The target was nitrite reductase from an unclassified Vibrio, possibly a single domain of it: MSPDKEQQKVVKLAVPLTIDEIIGEIQDKLREDKNNADLWFQLGQGYFANGEFDNANTCFDYVIRLTDEPSSTVFAAKATAQYYISSQRMTDEVMELLDIALSKDRLNDTALMLIANDHFISFRYDQAIETWQKVLDSERQGIDRVTIINSINKTQQLQNN

The binder was a nanobody, which started from this sequence: QVQLVESVGGLVQPGDSLRLSCAASGPTFRILYMAWFRQVPGKEREFVSHISSSDRTYYADSVEGRFTISRDSAKRTVYLQMNTLAPEDTAAYYCAAGSRLSSSSFLPIGYDSWGQGTLVTVSS

Computed backbone of the complex, before any changes:
């Protein structure tokens, strides 16, 4: 593996990195700042996008251990990783983590989107729509509202066939 | 803006194989992961398979061992090899691509580019 391809993050002018390259850059930063919770969270997100759910879960555990008052976001992320570790099952552990996330932020979009997806794949269409609507009604930035609206519309069509 | 075009699906018999392809165009260097989803008319849409920009793969339990996701060497085309097809695999198959890391990378909300879908019918 060529180091000039993998380690040229400082030359951000060229091209975006693969997920493995992004992971490598975060690991390099962690060698210099081992207790940085934000870097552990970013690393967990990289592993998650690679489908490395066990590694993602471990990273989110480090965030929780390093933070005096861990946010709703990390509990929702850990719940999501555990959900995929369990083959998309709402286990008792996943539900407990989602409860913690929602107790800290009742409109946490990651937690609500996971809950809505699980309702949808379990044929609980009314509950999926209700949960997606909660996300749409929030004032949060960074939400892809078009995709959620399309999900609601398609689910309503499924109810009326 | 990334554009995705699926290959033509087909009508096949139980036990047959079929290979779908999805060609990406536009700023494809932004793609961090691609996936296949499917939707049975009158039923839920479901996740099928995922491949990251690092060629790591993940499968829904319902297709693991029968379906394989892969990419060409230029990373512009993703394939779904579907073996041992059964009537329950009948669905519209959608290709999707995501350009952002988030905890939604396996949910439809995590994908910002979508193909128009292609129908696969496995006769009963």
């Amino acid at each position: 593996m060529s180091p000039d391809k993998e380690q040229q993050k400082v030359v951000k002018l060229a091209v975006p990195l693969t997920i493995d390259e992004i992971i490598g850059e975060i690991q390099d930063k962690l060698r210099e700042d081992k207790n940085n919770a934000d870097l552990w969270f970013q690393l967990g997100q990289g592993y998650f996008a690679n489908g490395e759910f066990d590694n993602a879960n471990t990273c989110f555990d480090y965030v929780i251990r390093l933070t005096d008052e861990p946010s709703s976001t990390v509990f929702a992320a850990k719940a999501t990783a555990q959900y995929y570790i369990s083959s998309q099952r709402m286990t008792d552990e996943v539900m407990e983590l989602l409860d913690i996330a929602l107790s800290k932020d009742r409109l946490n979009d990651t937690a609500l989107m996971l809950i809505a997806n699980d309702h949808f794949i379990s044929f609980r269409y009314d509950q999926a729509i209700e949960t997606w609507q909660k996300v749409l009604d929030s004032e949060r930035q960074g939400i892809d509202r078009v995709t959620i609206i399309n999900s609601i519309n398609k689910t309503q069509q499924l109810q009326n066939n | 803006q990334v554009q995705l075009v699926e290959s033509v699906g087909g009508l096949v018999q139980p036990g047959d194989s079929l290979r779908l392809s999805c060609a990406a165009s536009g700023p494809t260097f932004r793609i961090l992961y691609m996936a296949w989803f499917r939707q049975v008319p009158g039923k839920e849409r479901e996740f099928v398979s995922h491949i990251s920009s690092s060629d790591r793969t993940y499968y829904a339990d319902s297709v693991e061992g029968r379906f394989t996701i892969s990419r060409d060497s230029a990373k512009r085309t993703v394939y779904l090899q579907m073996n041992t097809l059964a009537p329950e695999d009948t669905a519209a198959y959608y290709c999707a691509a995501g350009s952002r890391l988030s905890s939604s990378s396996f949910l439809p909300i995590g994908y910002d580019s979508w193909g128009q879908g292609t129908l696969v019918t496995v006769s009963s």

The site was mostly helical. The nanobody's CDR1 and CDR2 loops lay along target residues Pro16 to Asp20 and around Ala49 to Phe53, while CDR3 reached across target Phe48, Ala77, Tyr84 and Met113. Numbering runs sequentially along each chain and follows no antibody scheme.

Every structure and every effect on binding here came from computation, not experiment. Each step made a replacement in the parent, the best design up to that point, and was judged against it.

## Step 1: Ser53Thr

We begin in CDR2, where Ser53Thr made the modelled interaction weaker. Threonine did what serine had done, resting against target Thr18 and hydrogen-bonding to the backbone of target Ile19. Farther away, however, binder Leu107 lost contact with target Met113. The added methyl group may have nudged the whole nanobody, though the local contacts showed no problem. Serine stayed.

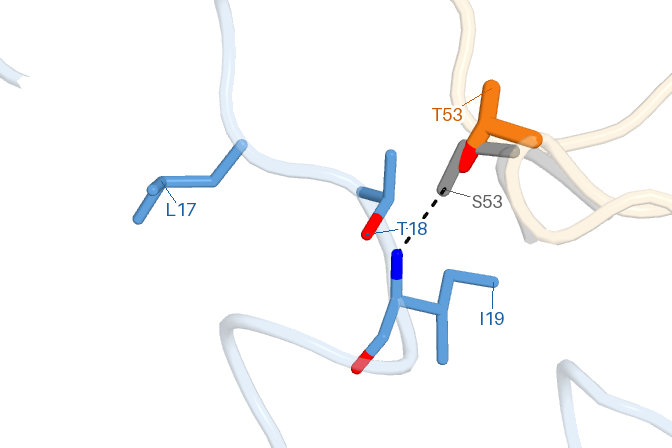
Binder Ser53Thr beside target Leu17, Thr18 and Ile19, with the old side chain in gray, the new one in orange and target residues in blue. These views use one predicted model apiece and draw its polar contacts as dashes; only those that persist from model to model count as bonds in the text.

## Step 2: Phe106Tyr

With Phe106Tyr, in CDR3, computed binding went up. The phenylalanine had sat against target Phe48, Gly51, Phe53 and Tyr84. Tyrosine kept the aromatic neighbours and added hydrogen bonds to the target backbone at Phe48, Ala49 and Gly51. A ring with a polar tip seemed to suit a hydrophobic patch edged by accessible backbone. This design became the parent.

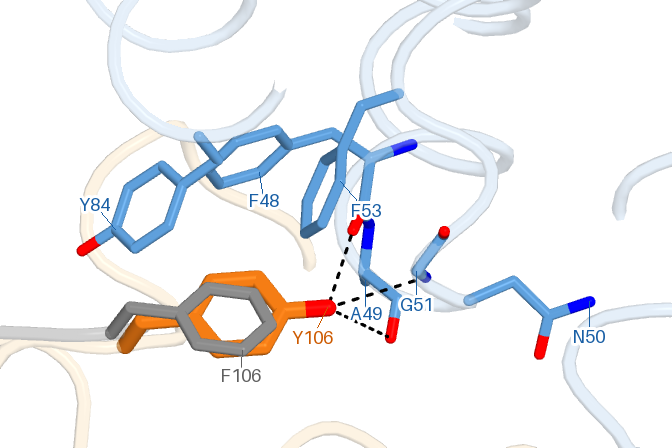
Binder Phe106Tyr among target Phe48, Ala49, Asn50, Gly51, Phe53 and Tyr84.

## Step 3: Tyr58Trp

Tyr58Trp, in CDR2, made the modelled interaction much weaker. Tyrosine had leaned on target Phe53, and so did tryptophan, so the larger ring found no new partner. Its shape or the missing hydroxyl may have mattered, but the contacts did not account for so large a drop. The parent kept its tyrosine.

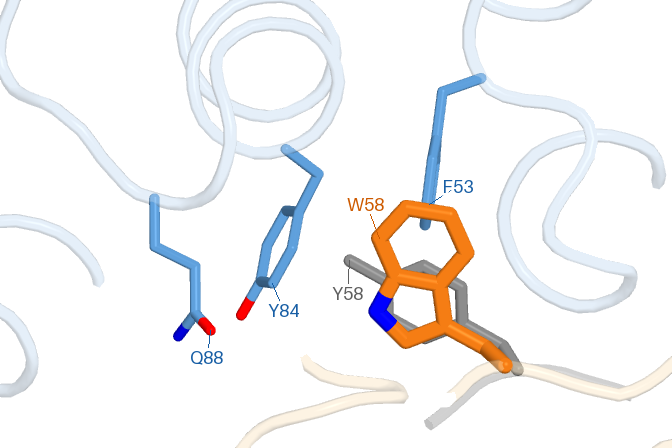
Binder Tyr58Trp near target Phe53, Tyr84 and Gln88.

## Step 4: Ser54Lys

Computed binding fell sharply with Ser54Lys. This CDR2 serine had nestled against target Asp20, hydrogen-bonding to its side chain and to the backbone of target Ile19 and Asp20. With lysine, the complex could not be modelled reliably. A positive charge beside an aspartate sounds attractive, but a long, flexible chain probably could not reproduce those short-range bonds. The replacement was dropped.

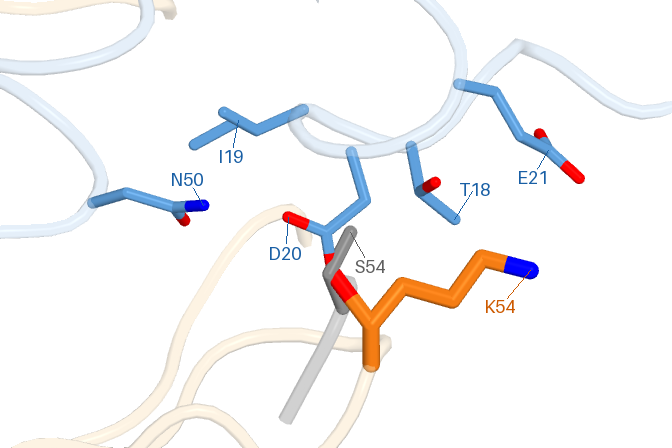
Binder Ser54Lys with target Thr18, Ile19, Asp20, Glu21 and Asn50.

## Step 5: Ser103Thr

Ser103Thr, in CDR3, left computed binding about where it was. Serine had only brushed target Gln45, Phe48, Ala77, Thr80 and Thr110. Threonine made firmer contact with target Phe48, Phe60, Ala77 and Thr80, so this largely nonpolar recess could take a methyl group. The extra contact brought no clear benefit, and the parent was unchanged.

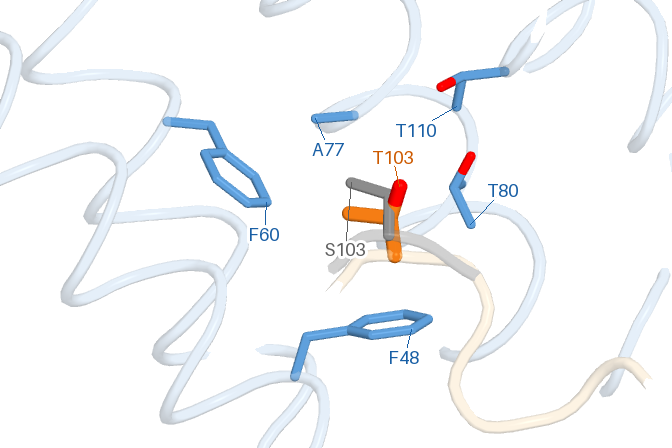
Binder Ser103Thr among target Phe48, Phe60, Ala77, Thr80 and Thr110.

## Step 6: Ile109Ser

Further along CDR3, Ile109Ser weakened the modelled interaction greatly. Isoleucine had lain against target Met113, Asp144 and Ile148, and the serine variant had no dependable placement on the target. The replacement removed bulk and added polarity beside hydrophobic side chains, and either could have been responsible. It was not kept.

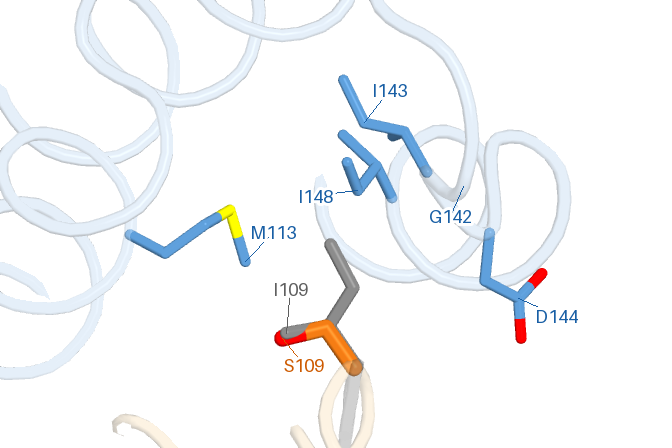
Binder Ile109Ser, laid onto the parent's pose, near target Met113, Gly142, Ile143, Asp144 and Ile148.

## Step 7: Ile109Ala

Ile109Ala sent computed binding far down as well, again leaving the arrangement of the complex uncertain. Alanine has no hydroxyl, so polarity alone could not explain both results. More likely, neither small side chain could span the distance to target Met113 and Ile148. Isoleucine remained.

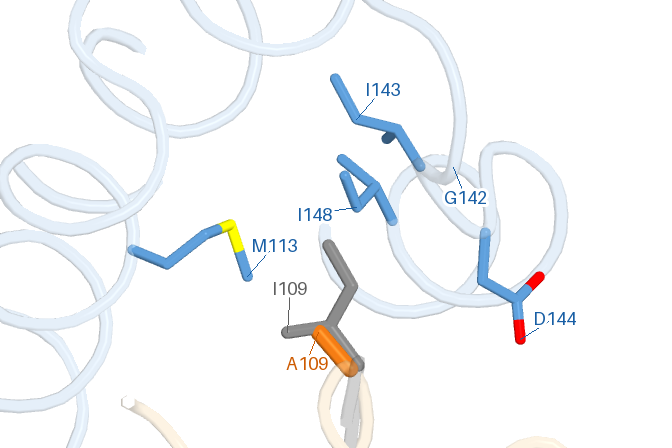
Binder Ile109Ala, superimposed on the parent's pose, with target Met113, Gly142, Ile143, Asp144 and Ile148.

## Step 8: Ile109Val

After Ile109Val, the modelled interaction was essentially unchanged. Valine held on to target Met113 while giving up Asp144 and Ile148. Elsewhere, binder Ser103 gained contact with target Thr110, and binder Leu32 lost target Ile19. Together, these variants suggested that position 109 needed enough hydrophobic bulk to reach Met113. With nothing gained, the parent retained isoleucine.

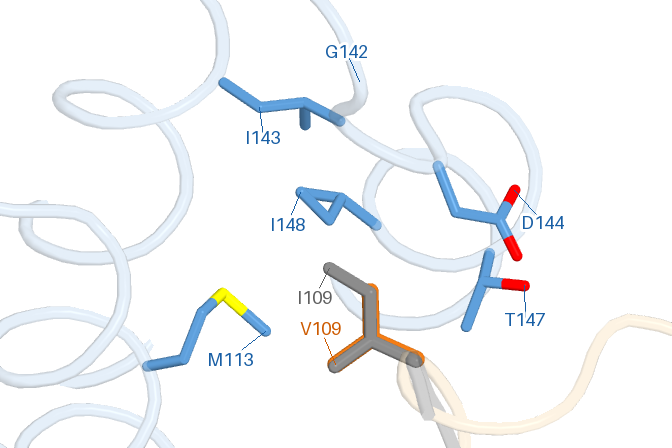
Binder Ile109Val beside target Met113, Gly142, Ile143, Asp144, Thr147 and Ile148.

## Step 9: Ser103Tyr

Ser103Tyr brought a large fall in computed binding. Serine had sat loosely by target Phe48, Ala77 and Thr80, whereas tyrosine yielded no trustworthy model of the complex. The recess that had accepted threonine was presumably too tight for a long, rigid ring. The variant was set aside.

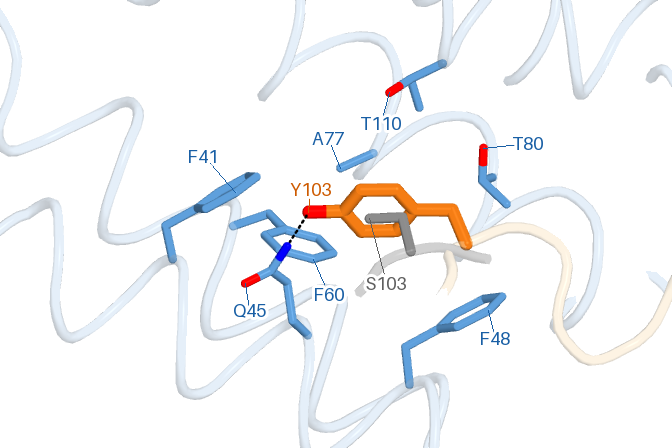
Binder Ser103Tyr with target Phe41, Gln45, Phe48, Phe60, Ala77, Thr80 and Thr110.

## Step 10: Tyr33His

In CDR1, Tyr33His left the modelled interaction far weaker. Tyrosine had rested on target Ala49, and with histidine the nanobody's position became unclear. A smaller, more polar ring may have covered the alanine's methyl group poorly, or given less support to the neighbouring binder loops. Tyrosine was retained.

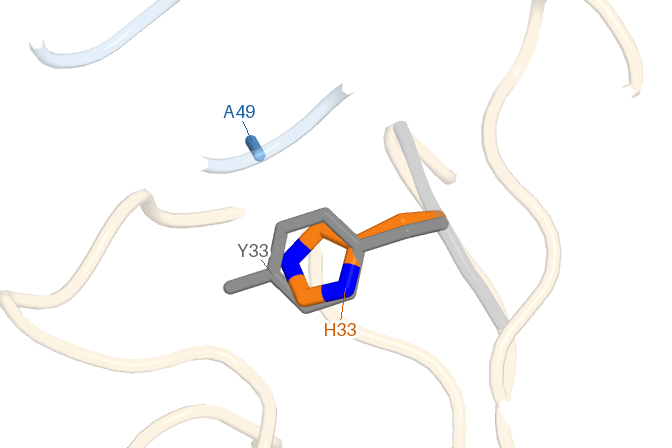
Binder Tyr33His, placed on the parent's pose, next to target Ala49.

## Step 11: His50Tyr

Computed binding dropped steeply with His50Tyr, at the base of CDR2. Histidine had hydrogen-bonded to the backbone of target Ala49 in the starting design, though in the current parent it only grazed that residue. Tyrosine gave no convincing bound arrangement. Light contact need not mean spare room, and the longer side chain may have crowded the interface. Histidine stayed.

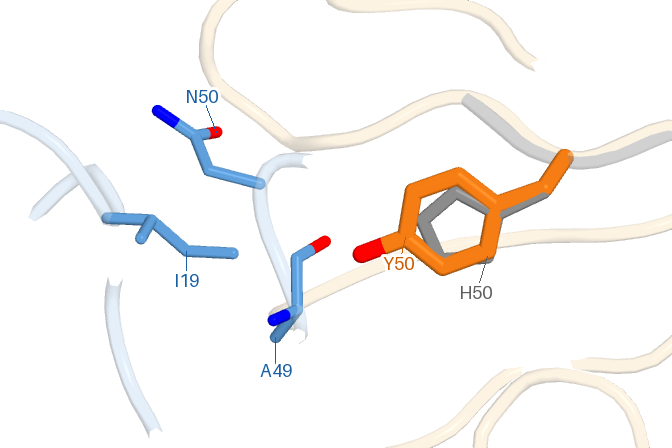
Binder His50Tyr, overlaid on the parent's pose, near target Ile19, Ala49 and Asn50.

## Step 12: Ser103Leu

Ser103Leu made the modelled interaction stronger. Where serine had skimmed the recess, leucine settled against target Phe48, Phe60, Ala77 and Thr110. Binder Lys43, in the framework, also came into contact with target Leu158. Leucine plausibly filled the space better than serine or threonine, without the length and rigidity of tyrosine. The new parent carried Phe106Tyr + Ser103Leu.

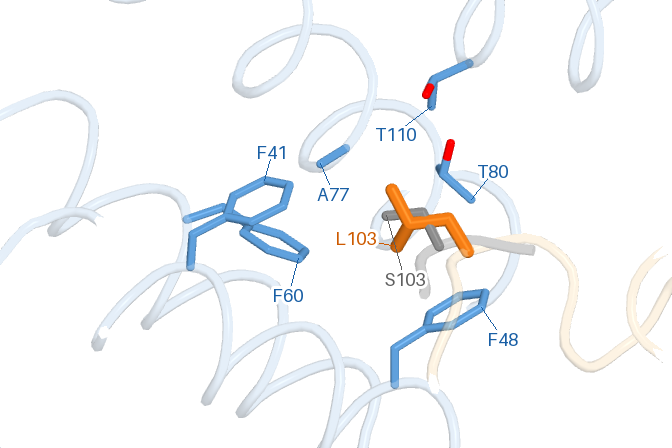
Binder Ser103Leu among target Phe41, Phe48, Phe60, Ala77, Thr80 and Thr110.

## Step 13: Ser53Gly

Back in CDR2, Ser53Gly lowered computed binding a great deal. The contact with target Thr18 and the hydrogen bond to the target's Ile19 backbone disappeared, leaving only a faint touch on Ile19. Binder Ser54 gained a hydrogen bond to target Asn50 but no longer sat snugly against Asp20. Serine thus seemed well sized here, with glycine offering too little and threonine perhaps too much, and it remained.

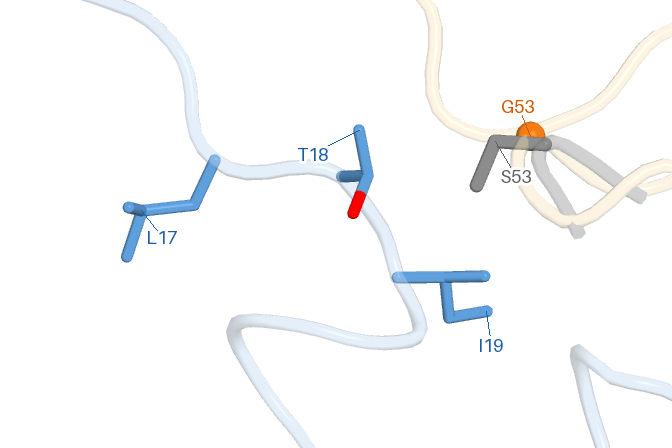
Binder Ser53Gly beside target Leu17, Thr18 and Ile19.

## Step 14: Phe29Tyr

Phe29Tyr, in CDR1, made no appreciable difference to the modelled interaction. Phenylalanine had touched target Ala14 and Pro16, and tyrosine kept only the proline. Either ring can lie against a proline, and unlike at binder position 106, the added hydroxyl found no hydrogen-bond partner on the target. The parent stood.

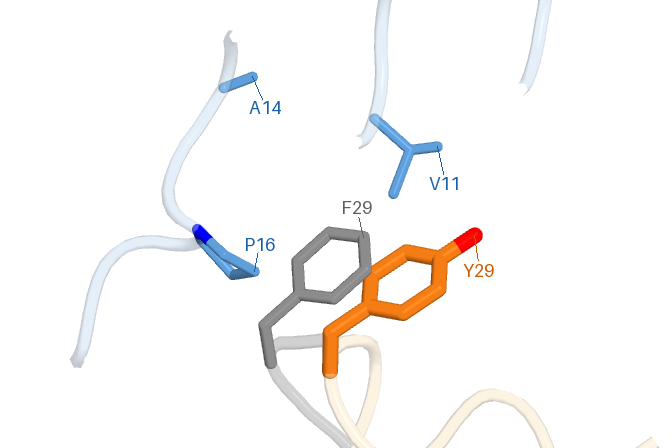
Binder Phe29Tyr near target Val11, Ala14 and Pro16.

## Step 15: Ser104Phe

With Ser104Phe, in CDR3, computed binding rose substantially. Serine had made only glancing contact with target Phe48. Phenylalanine reached target Thr110 and Met113, and binder Ile109 picked up target Ile143. The ring probably covered nonpolar surface that serine had left open, extending the patch around the methionine. The replacement was carried forward, giving a parent with Phe106Tyr + Ser103Leu + Ser104Phe.

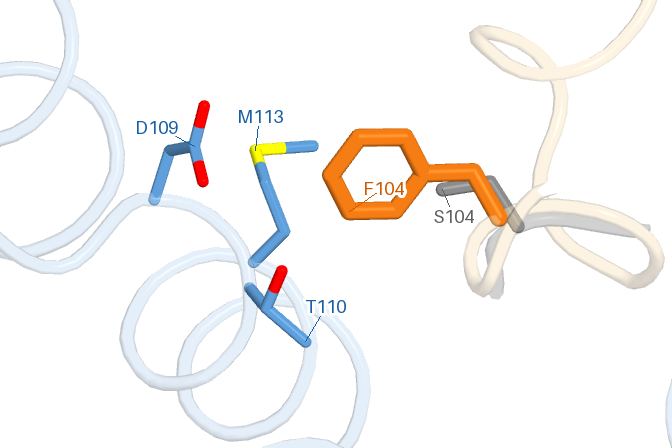
Binder Ser104Phe with target Asp109, Thr110 and Met113.

## Step 16: Ser52Arg

The modelled interaction became much weaker with Ser52Arg. This CDR2 serine had fitted against target Asn50 and hydrogen-bonded to it, while the arginine variant could not be positioned with any certainty. As at binder position 54, a long, charged side chain seemed a poor substitute for a compact hydroxyl close to the target. Serine was kept.

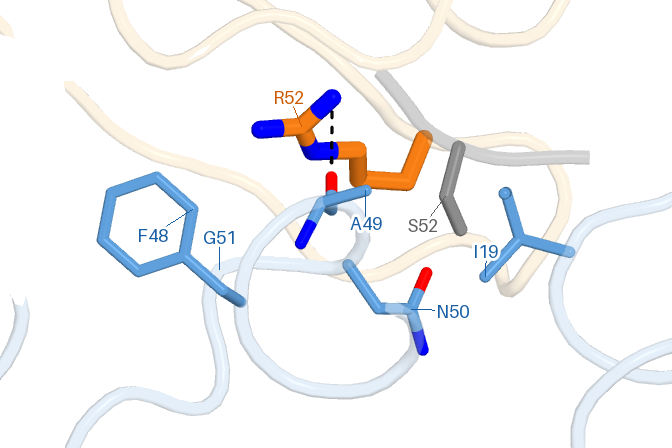
Binder Ser52Arg near target Ile19, Phe48, Ala49, Asn50 and Gly51.

## Step 17: Ser105Arg

Ser105Arg, in CDR3, cut computed binding severely. Serine had been tucked against target Ala49, and arginine produced no reliable complex. Although the acidic target Glu52 lay nearby, there was probably too little room for a bulky, charged group at this spot. The replacement was discarded.

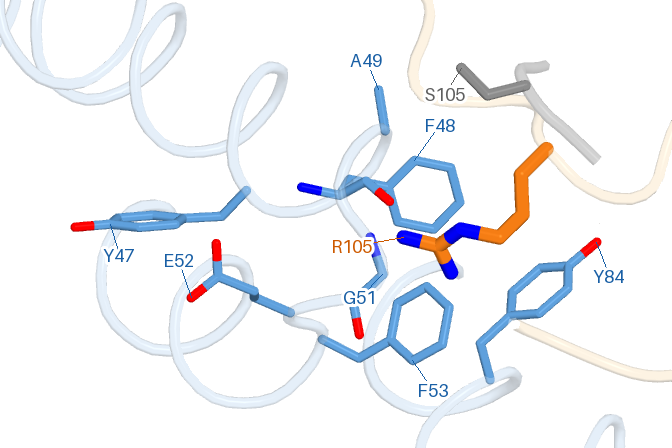
Binder Ser105Arg, laid onto the parent's pose, with target Tyr47, Phe48, Ala49, Gly51, Glu52, Phe53 and Tyr84.

## Step 18: Ser102Met

Ser102Met, also in CDR3, weakened the modelled interaction. Serine had been at the fringe of target Gln45 and Phe48, and methionine merely brushed Phe48. Binder Leu101 gained contact with target Ile22, but binder Arg56 lost its salt bridge to target Asp20. The added hydrophobic bulk apparently found nothing to fill and may have shifted the fit elsewhere. Serine stayed.

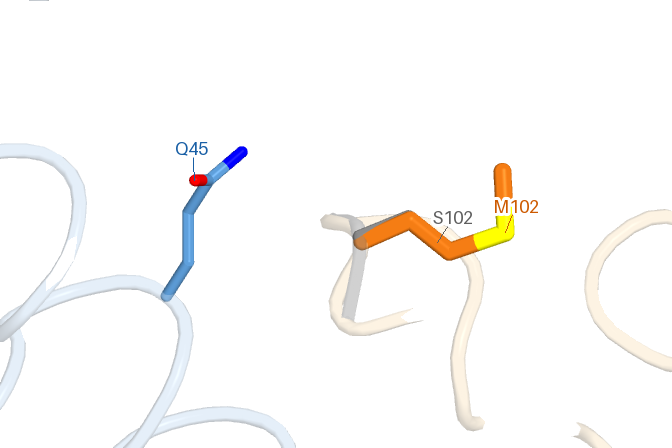
Binder Ser102Met next to target Gln45.

## What the predictions favor

The best design overall carried Ser103Leu + Ser104Phe + Phe106Tyr. Its computed binding was far above that of the starting nanobody, and its interface was predicted with confidence.

Its sequence was: QVQLVESVGGLVQPGDSLRLSCAASGPTFRILYMAWFRQVPGKEREFVSHISSSDRTYYADSVEGRFTISRDSAKRTVYLQMNTLAPEDTAAYYCAAGSRLSLFSYLPIGYDSWGQGTLVTVSS

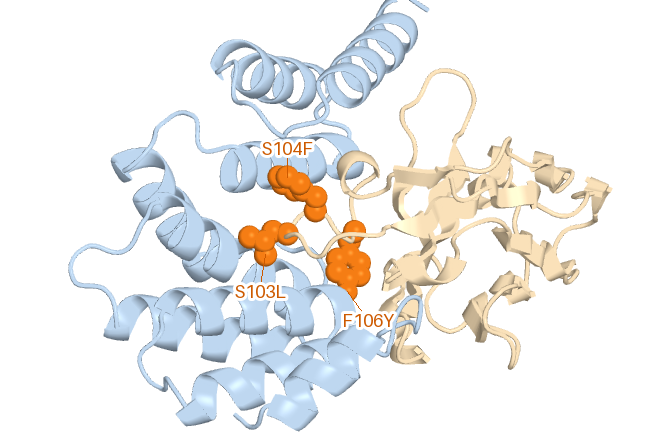
The whole final complex, with the target in pale blue, the binder in pale orange and the side chains that differ from the start as orange spheres.

All the predicted gains came in CDR3. The models favored a medium-sized aliphatic side chain, leucine, at binder position 103, in the recess by target Phe48, Phe60 and Ala77. They favored phenylalanine at 104, over target Thr110 and Met113, and tyrosine at 106, where it joined aromatic contact to hydrogen bonds with the target backbone. Binder position 109 needed a branched hydrophobic residue, isoleucine or valine, against target Met113.

In CDR2, the predictions favored small hydroxyl side chains: serines at binder positions 52, 53 and 54, bonding to target Asn50, Ile19 and Asp20. Binder Tyr33 and His50 by target Ala49, and binder Tyr58 by target Phe53, were best left in place, while binder position 29 accepted phenylalanine or tyrosine.

The changes to avoid, by these predictions, were long positive side chains at binder positions 52, 54 and 105, larger rings at 50 and 58, histidine at 33, tyrosine at 103, methionine at 102, glycine or threonine at 53, and very small residues at 109. In the models, this target rewarded hydrophobic side chains sized to the spaces around its Phe48 and Met113, with the close polar contacts of CDR2 left intact.